Changing a minibinder against a cytochrome b5 heme-binding domain

The target is a cytochrome b5 heme-binding domain-containing protein from leotiomyceta.

Target sequence: MSLIRMMIGVDGGKCYVAIKGKVYDVTGNKAYQPGGSYHVFAGKDASRALGKTSTKPEDVQADWSDLDDKEKGVLEDWVTFFSKRYNIVGVVEGATNLG

Starting minibinder: SAAAEAAADPNGPRVRLNPNAPPTKKKNKAKGGSLKDQVENLLEDIKDLEEIISDKKIAKPMKKLFYKEIIKLLKKMQ

Co-folded model of the target and the binder:
């Protein structure tokens, strides 16, 4: 396995989003490509943002330790959704936000 | 390659990809060509989310992200 930075969907290429240390292949959803409403998540760890149901760039980060119990439940529901919709294609190197 | 690295977020996390990972999941219907196709794909996402999350109070904020994109696309269609 090569250690790389995550793809952001430019020029029709692959697009990845990380959630709780897992890397999801979201390439088939144009909302994550440049110009889409979810592109803010492309190439980043979206764990905290998804728990908060936020698209603010400052919320797009791996550290979700400040989420309350309801927000943690929301994050887990997003993980279930992503796991049904997208393949997991890798892991985040050195992730500490697994649960 | 250098081209693959240029197509990545330089500030994003570093990841280890599984070389045997399956190819990108696709539905033939939802390849995202037209604006109408993109809206239909997002409506299917909402339906899938509703099947996963039965509690409407929990599901409502999660669906808001999909509705936001749908509204954006509908405005483009005007």
């Amino acid at each position: 396995m090569s250690l790389i930075r995550m793809m952001i969907g430019v020029d029709g290429g692959k697009c990845y989003v990380a959630i709780k240390g897992k890397v999801y292949d979201v390439t088939g959803n144009k909302a994550y490509q440049p110009g889409g409403s979810y592109h803010v998540f492309a190439g980043k760890d979206a764990s905290r943002a998804l728990g908060k149901t936020s698209t603010k760039p400052e919320d797009v980060q791996a550290d979700w330790s400040d989420l309350d119990d309801k927000e943690k439940g929301v994050l887990e529901d997003w993980v279930t959704f992503f796991s049904k919709r997208y393949n997991i294609v890798g892991v985040v190197e050195g992730a500490t936000n697994l649960g | 390659s250098a081209a693959a690295e240029a197509a990545a977020d330089p500030n994003g996390p570093r990841v280890r990809l599984n070389p045997n990972a399956p190819p990108t999941k696709k539905k033939n219907k939802a390849k995202g060509g037209s604006l109408k196709d993109q809206v239909e794909n997002l409506l299917e996402d909402i339906k899938d989310l509703e099947e996963i999350i039965s509690d409407k109070k929990i599901a409502k904020p999660m669906k808001k992200l999909f509705y936001k994109e749908i509204i954006k696309l509908l405005k483009k269609m005007q």

All structures and outcomes here are computed rather than measured, so each verdict on binding is a prediction from a modeled interface.

What does L49E do to the starting design? L49, in the binder's first helix, rests against the target's F81.

Result: The change is predicted to impair binding, and the starting design remains the current lead. The model cannot place the new complex reliably, so its contacts are unknown. A charged carboxylate is probably a poor substitute for leucine beside an aromatic ring.

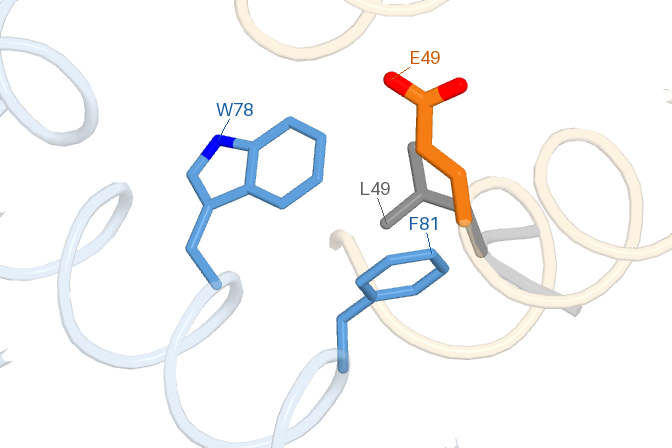
L49E near target W78 and F81, with the old side chain in gray, the new one in orange and target residues in blue. Each close-up shows one of several predicted models, with close polar atoms joined by dashes; the text follows the consensus of the predictions, so the two can differ.

What happens with E5D and D45E together? The binder's E5, in the N-terminal loop, has no lasting target contact. Its D45, in the first helix, touches target F81 and forms a salt bridge with R85.

Result: A predicted gain, and both changes enter the current lead. D5 stays unengaged, while E45 keeps the salt bridge and adds hydrogen bonds to target N29 and Y86. The binder's K25, K27 and N28 also pick up contacts. Glutamate's extra reach is a plausible cause, though neither change is tested alone.

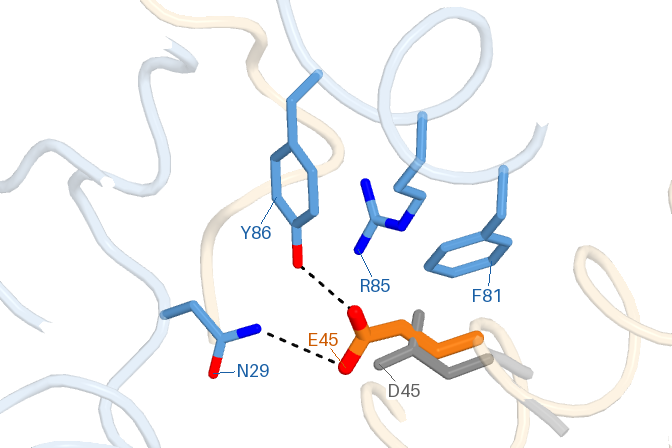
D45E with target N29, F81, R85 and Y86.

How do D9N and I58T fare as a pair? Binder loop residue D9 bonds backbone to backbone with target M6, lies against G43 and forms a salt bridge with K44. I58, in the binder's second helix, touches target D77.

Result: This design is predicted to bind worse. N9 keeps the M6 bond and adds one to the G43 backbone, but lacks the charge for a salt bridge. T58 makes no consistent contact. Either loss could be responsible.

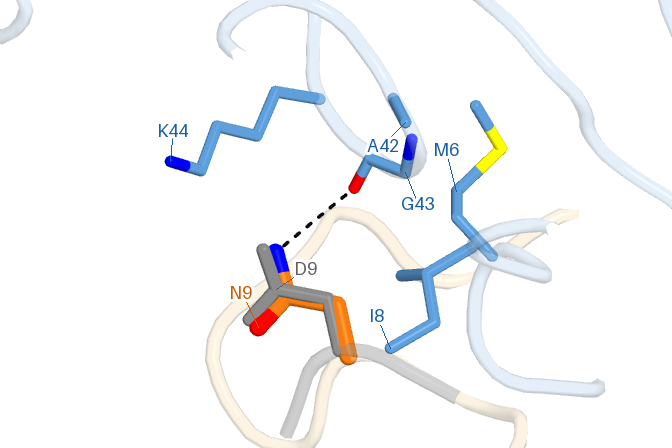
D9N with target M6, I8, A42, G43 and K44.

What about I58R? The binder's isoleucine presents a purely hydrocarbon side chain to target D77.

Result: A large predicted gain, and R58 is carried forward. Arginine still lies against D77, but now forms a salt bridge with it and hydrogen-bonds to the backbone of target G73. A long, positive side chain appears to suit this acidic spot far better.

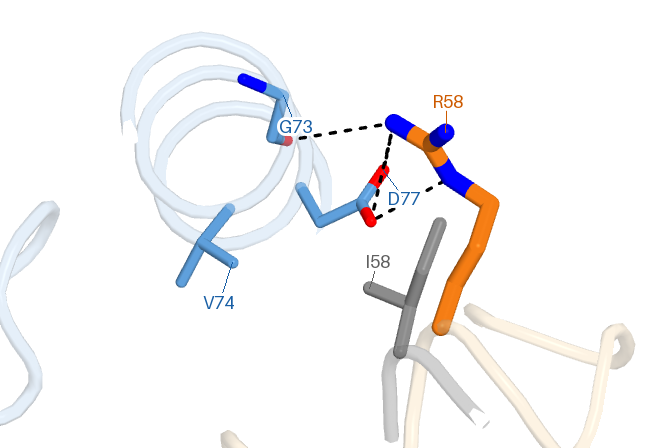
I58R with target G73, V74 and D77.

Where do K25F and E45K take the design? Binder loop residue K25 hydrogen-bonds to the backbone of target K84 and R85 and lies along R85, Y86 and N87. The binder's E45 bonds to target N29 and Y86 and pairs with R85.

Result: Together they are expected to reduce affinity. F25 keeps the packing without the hydrogen bonds, and K45 puts a positive charge near R85 in place of the salt bridge. Both remove polar contacts, so the loss cannot be assigned to just one.

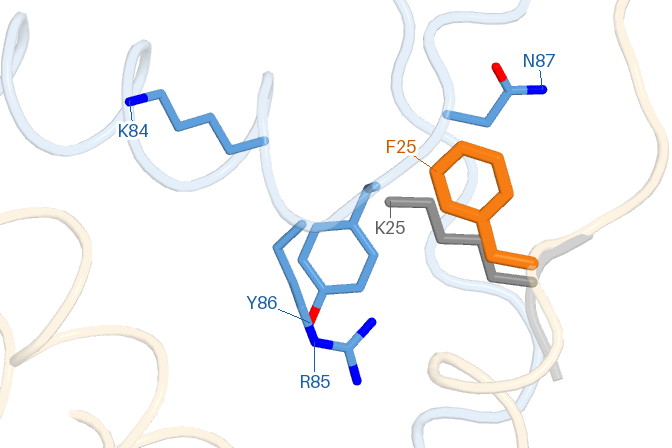
K25F with target K84, R85, Y86 and N87.

Does P19Q make a difference? P19 sits in the loop after the binder's strand and touches target M1.

Result: It is predicted to impair binding. Q19 finds no stable partner. The lost contact may matter, as may the rigidity that proline gives the loop.

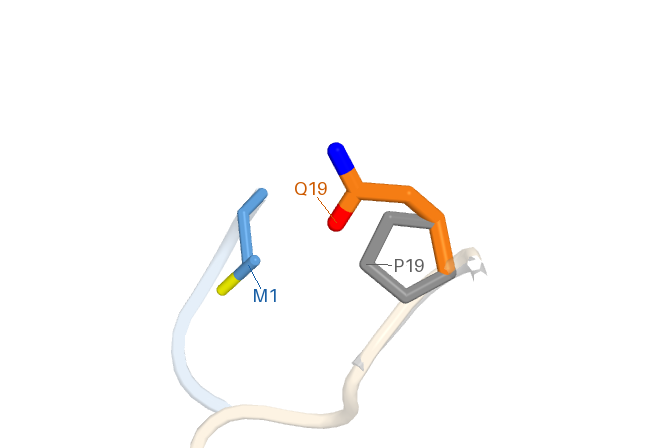
P19Q with target M1.

Next door, what does N18D do? The binder's N18 makes a backbone hydrogen bond with the backbone of target V89.

Result: A predicted loss. D18 makes the same bond, so the contacts offer no explanation.

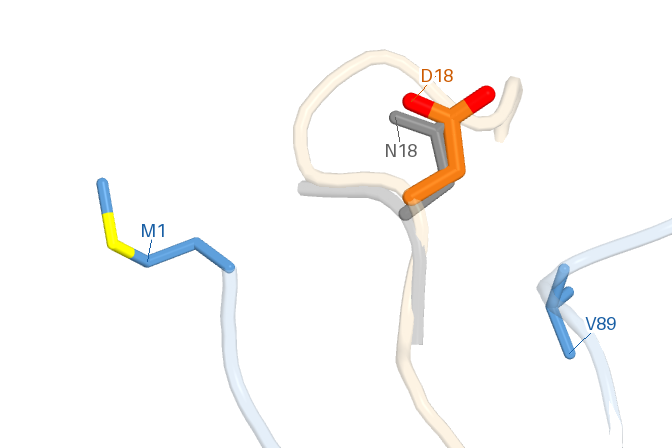
N18D with target M1 and V89.

How does the binder respond to N28D? Its loop residue N28 hydrogen-bonds to the backbone of target D25 and T27 and to R85, and touches Y86.

Result: It is predicted to bind much worse. D28 gains a salt bridge with R85 and lies against target G28 and Y86, but the bonds to the target's backbone vanish, as does the one from the binder's K27 to R85. Asparagine's amide can donate hydrogen bonds to backbone carbonyls and aspartate cannot, which may outweigh the new charge pair.

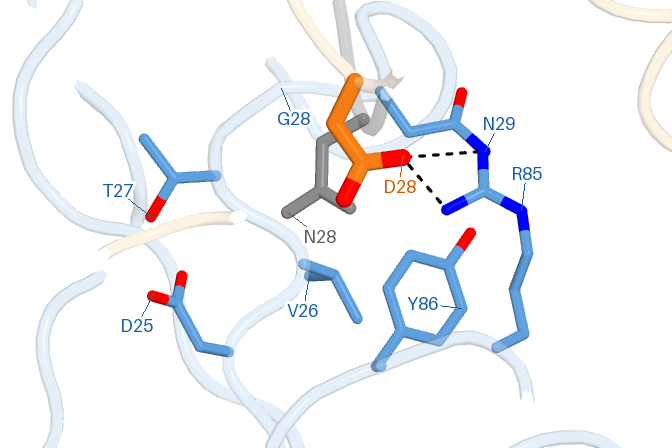
N28D with target D25, T27, G28, R85 and Y86.

What comes of A7F? In the binder's N-terminal loop, A7 meets the target only through a backbone hydrogen bond with I8.

Result: The change is predicted to improve binding and joins the current lead. F7 nestles among target M7, Y16, V17, A18, G43 and K44, bonding backbone to backbone with G43. The loop shifts, so the binder's D5 reaches target D45, Q61 and A62 while its A8 and D9 give up earlier contacts. Burying the ring probably helps, though the rearrangement may contribute too.

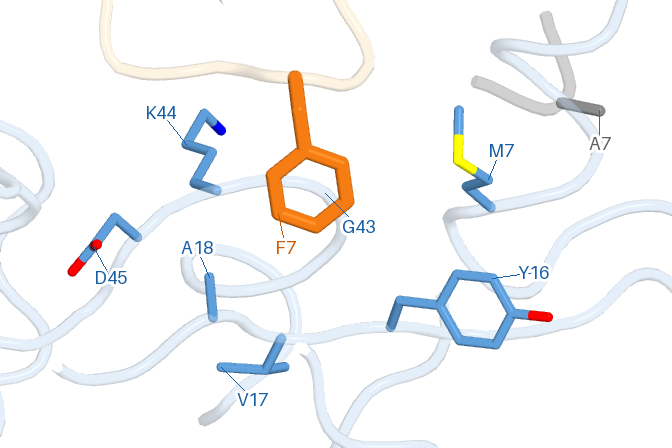
A7F with target M7, Y16, V17, A18, G43 and K44, the old binder laid onto the new pose.

What is the effect of D5G? The binder's D5 now shares a backbone hydrogen bond with target D45, touches Q61 and A62, and bonds to the A62 backbone.

Result: Predicted binding is essentially unchanged, and D5 stays. Glycine keeps only the bond to target D45, suggesting that the side chain adds little.

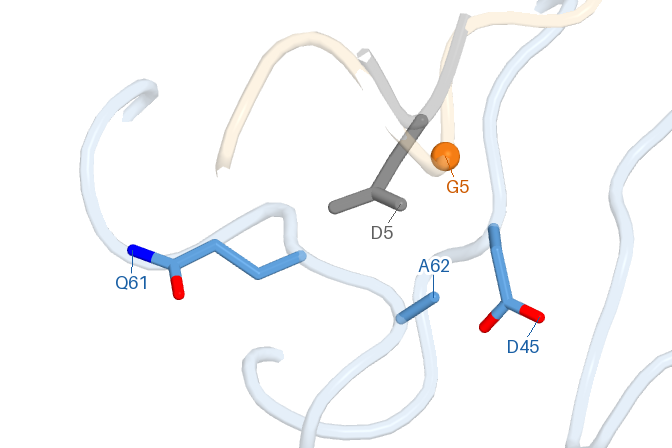
D5G with target D45, Q61 and A62.

How do S1A and L49I play out? S1, at the binder's tip, has no regular target contact, while its L49 leans on target F81.

Result: A large predicted loss. A1 remains free and I49 still touches F81. Elsewhere, the binder's K27 comes close to the like-charged target R85, and its E69 leaves target A31. Isoleucine's branch near the backbone may fit the helix less well, but the changes are not separated and the contacts hardly explain so large a drop.

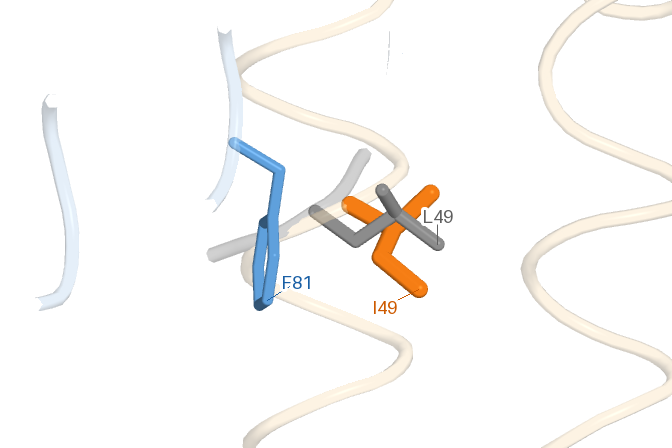
L49I with target F81.

And L49S alone? Again the change replaces the binder leucine that meets target F81.

Result: Serine is expected to reduce affinity. It still touches F81, but offers little nonpolar surface, and the binder's N28 loses its hydrogen bond to target R85. With glutamate, isoleucine and serine all appearing in weaker designs, leucine's shape as well as its hydrophobicity seems to count.

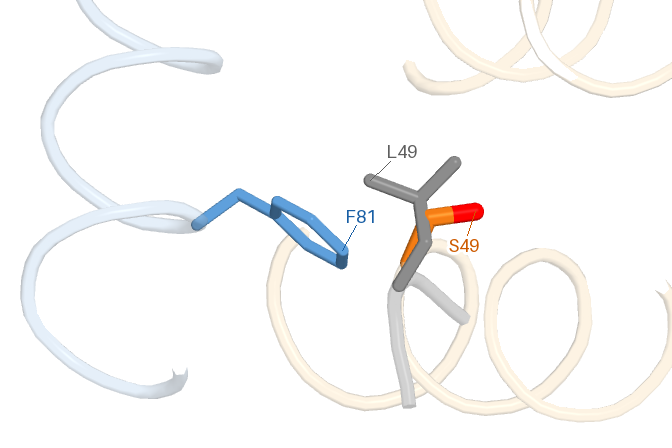
L49S with target F81.

What does L17F bring? L17, on the binder's strand, sits against target Y16 and V89.

Result: There is no clear predicted change, so L17 is retained. F17 touches the same residues, while the binder's V15 loses target V92 and its E45 loses the R85 salt bridge. The site seems to accept a ring without rewarding it.

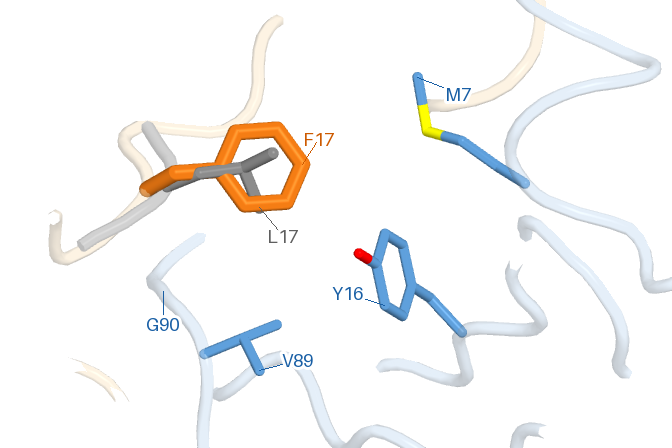
L17F with target M7, Y16, V89 and G90.

What follows from A6L with F7L? The binder's A6 touches target K44, and its F7 occupies the patch around target M7, Y16 and A18.

Result: Predicted binding holds about level, and neither change is kept. L6 only grazes target I8 and V10, while L7 bonds to the I8 backbone and touches V10. The binder's D9 regains its bond to target M6 and its salt bridge with K44. This loop apparently has another, comparably good way to settle.

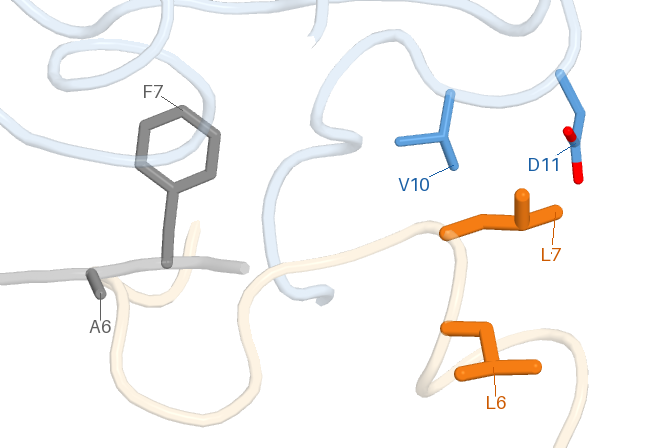
F7L and A6L with target V10 and D11, the old binder laid onto the new pose.

How about P22S and L42I? Binder loop residue P22 lies against target N87, and L42, in the first helix, just brushes target Y38.

Result: The pair is predicted to impair binding. S22 makes a backbone hydrogen bond to N87 and I42 has no persistent contact, while the binder's T24 loses target K14 and its packing against D25 and T27. A looser loop without proline is one possible cause, but L42I may share the blame.

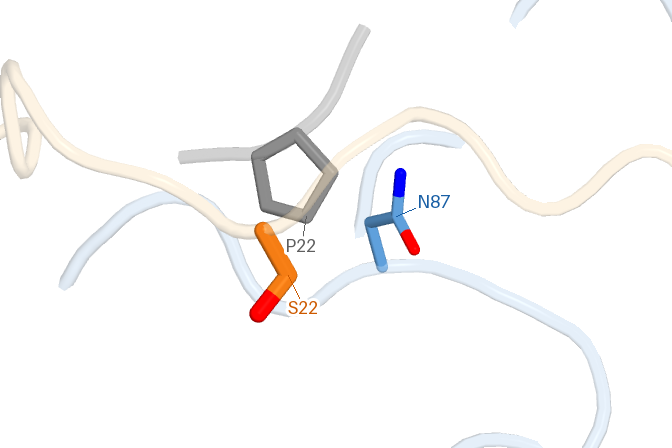
P22S with target N87.

What does Q38D do? Q38, in the binder's first helix, touches target K30.

Result: The design is predicted to bind worse. D38 forms a salt bridge with K30, but the binder's E45 loses its hydrogen bonds to target N29 and Y86. An exposed charge pair may be too little compensation.

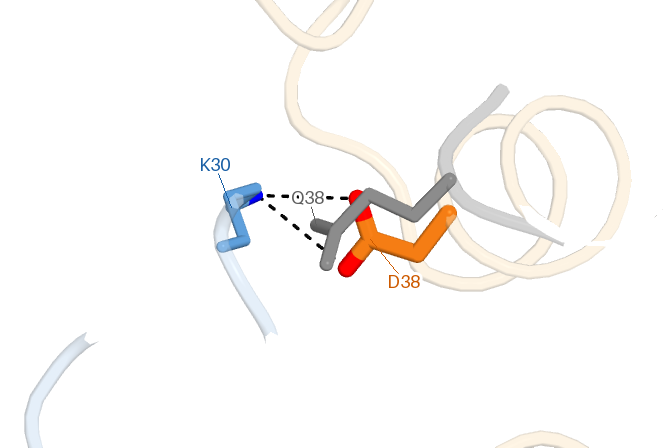
Q38D with target K30.

How does I52V compare? The binder's I52, in the first helix, contacts target T80, F81 and K84.

Result: A predicted loss. V52 keeps T80 and K84 but no longer reaches F81, so the missing carbon probably leaves a gap beside the ring.

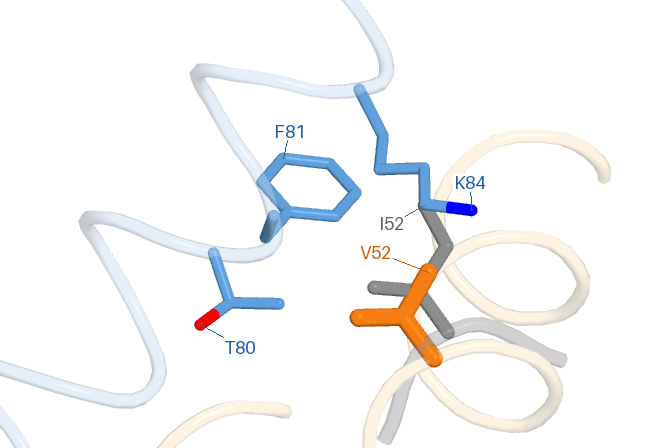
I52V with target T80, F81 and K84.

The best design overall carries E5D, A7F, D45E and I58R, and is predicted to bind far better than the start.

Final minibinder: SAAADAFADPNGPRVRLNPNAPPTKKKNKAKGGSLKDQVENLLEEIKDLEEIISDKKRAKPMKKLFYKEIIKLLKKMQ

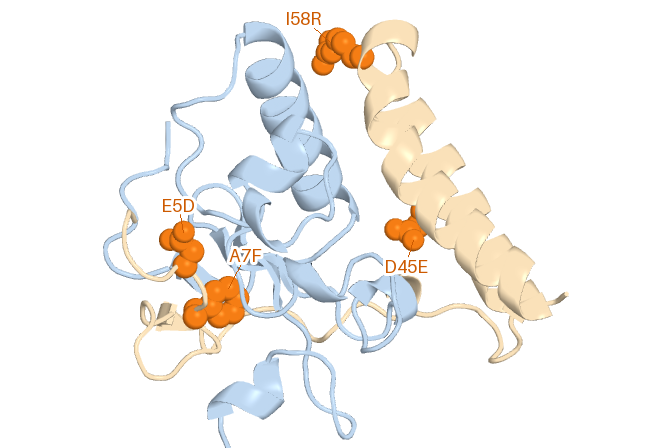
The whole final complex, with the target in pale blue, the binder in pale orange and side chains that differ from the start as orange spheres.

On the target helix bearing D77, W78 and F81, the predictions favor matched charge and well-fitted nonpolar side chains: the binder's R58 against D77, and L49 and I52 against F81. Binder M62, L65 and F66 cover W78, though they go untested. Around target R85 and Y86, the favored set is glutamate at binder position 45, with K25 and N28 donating hydrogen bonds to the target's backbone.

Along the target's V89 to E93, the binder's R14 to N18 supply backbone pairing, with leucine or phenylalanine acceptable at 17. Phenylalanine at binder position 7 is favored over alanine, although the L6 and L7 pair does about as well, and position 5 appears tolerant.

The predictions argue against shrinking or charging the binder residues that meet F81, replacing the loop prolines at 19 and 22, and placing positive charge at 45. They also disfavor aspartate at binder positions 18, 28 and 38. At the latter two, a new salt bridge comes with lost hydrogen bonds and weaker predicted binding.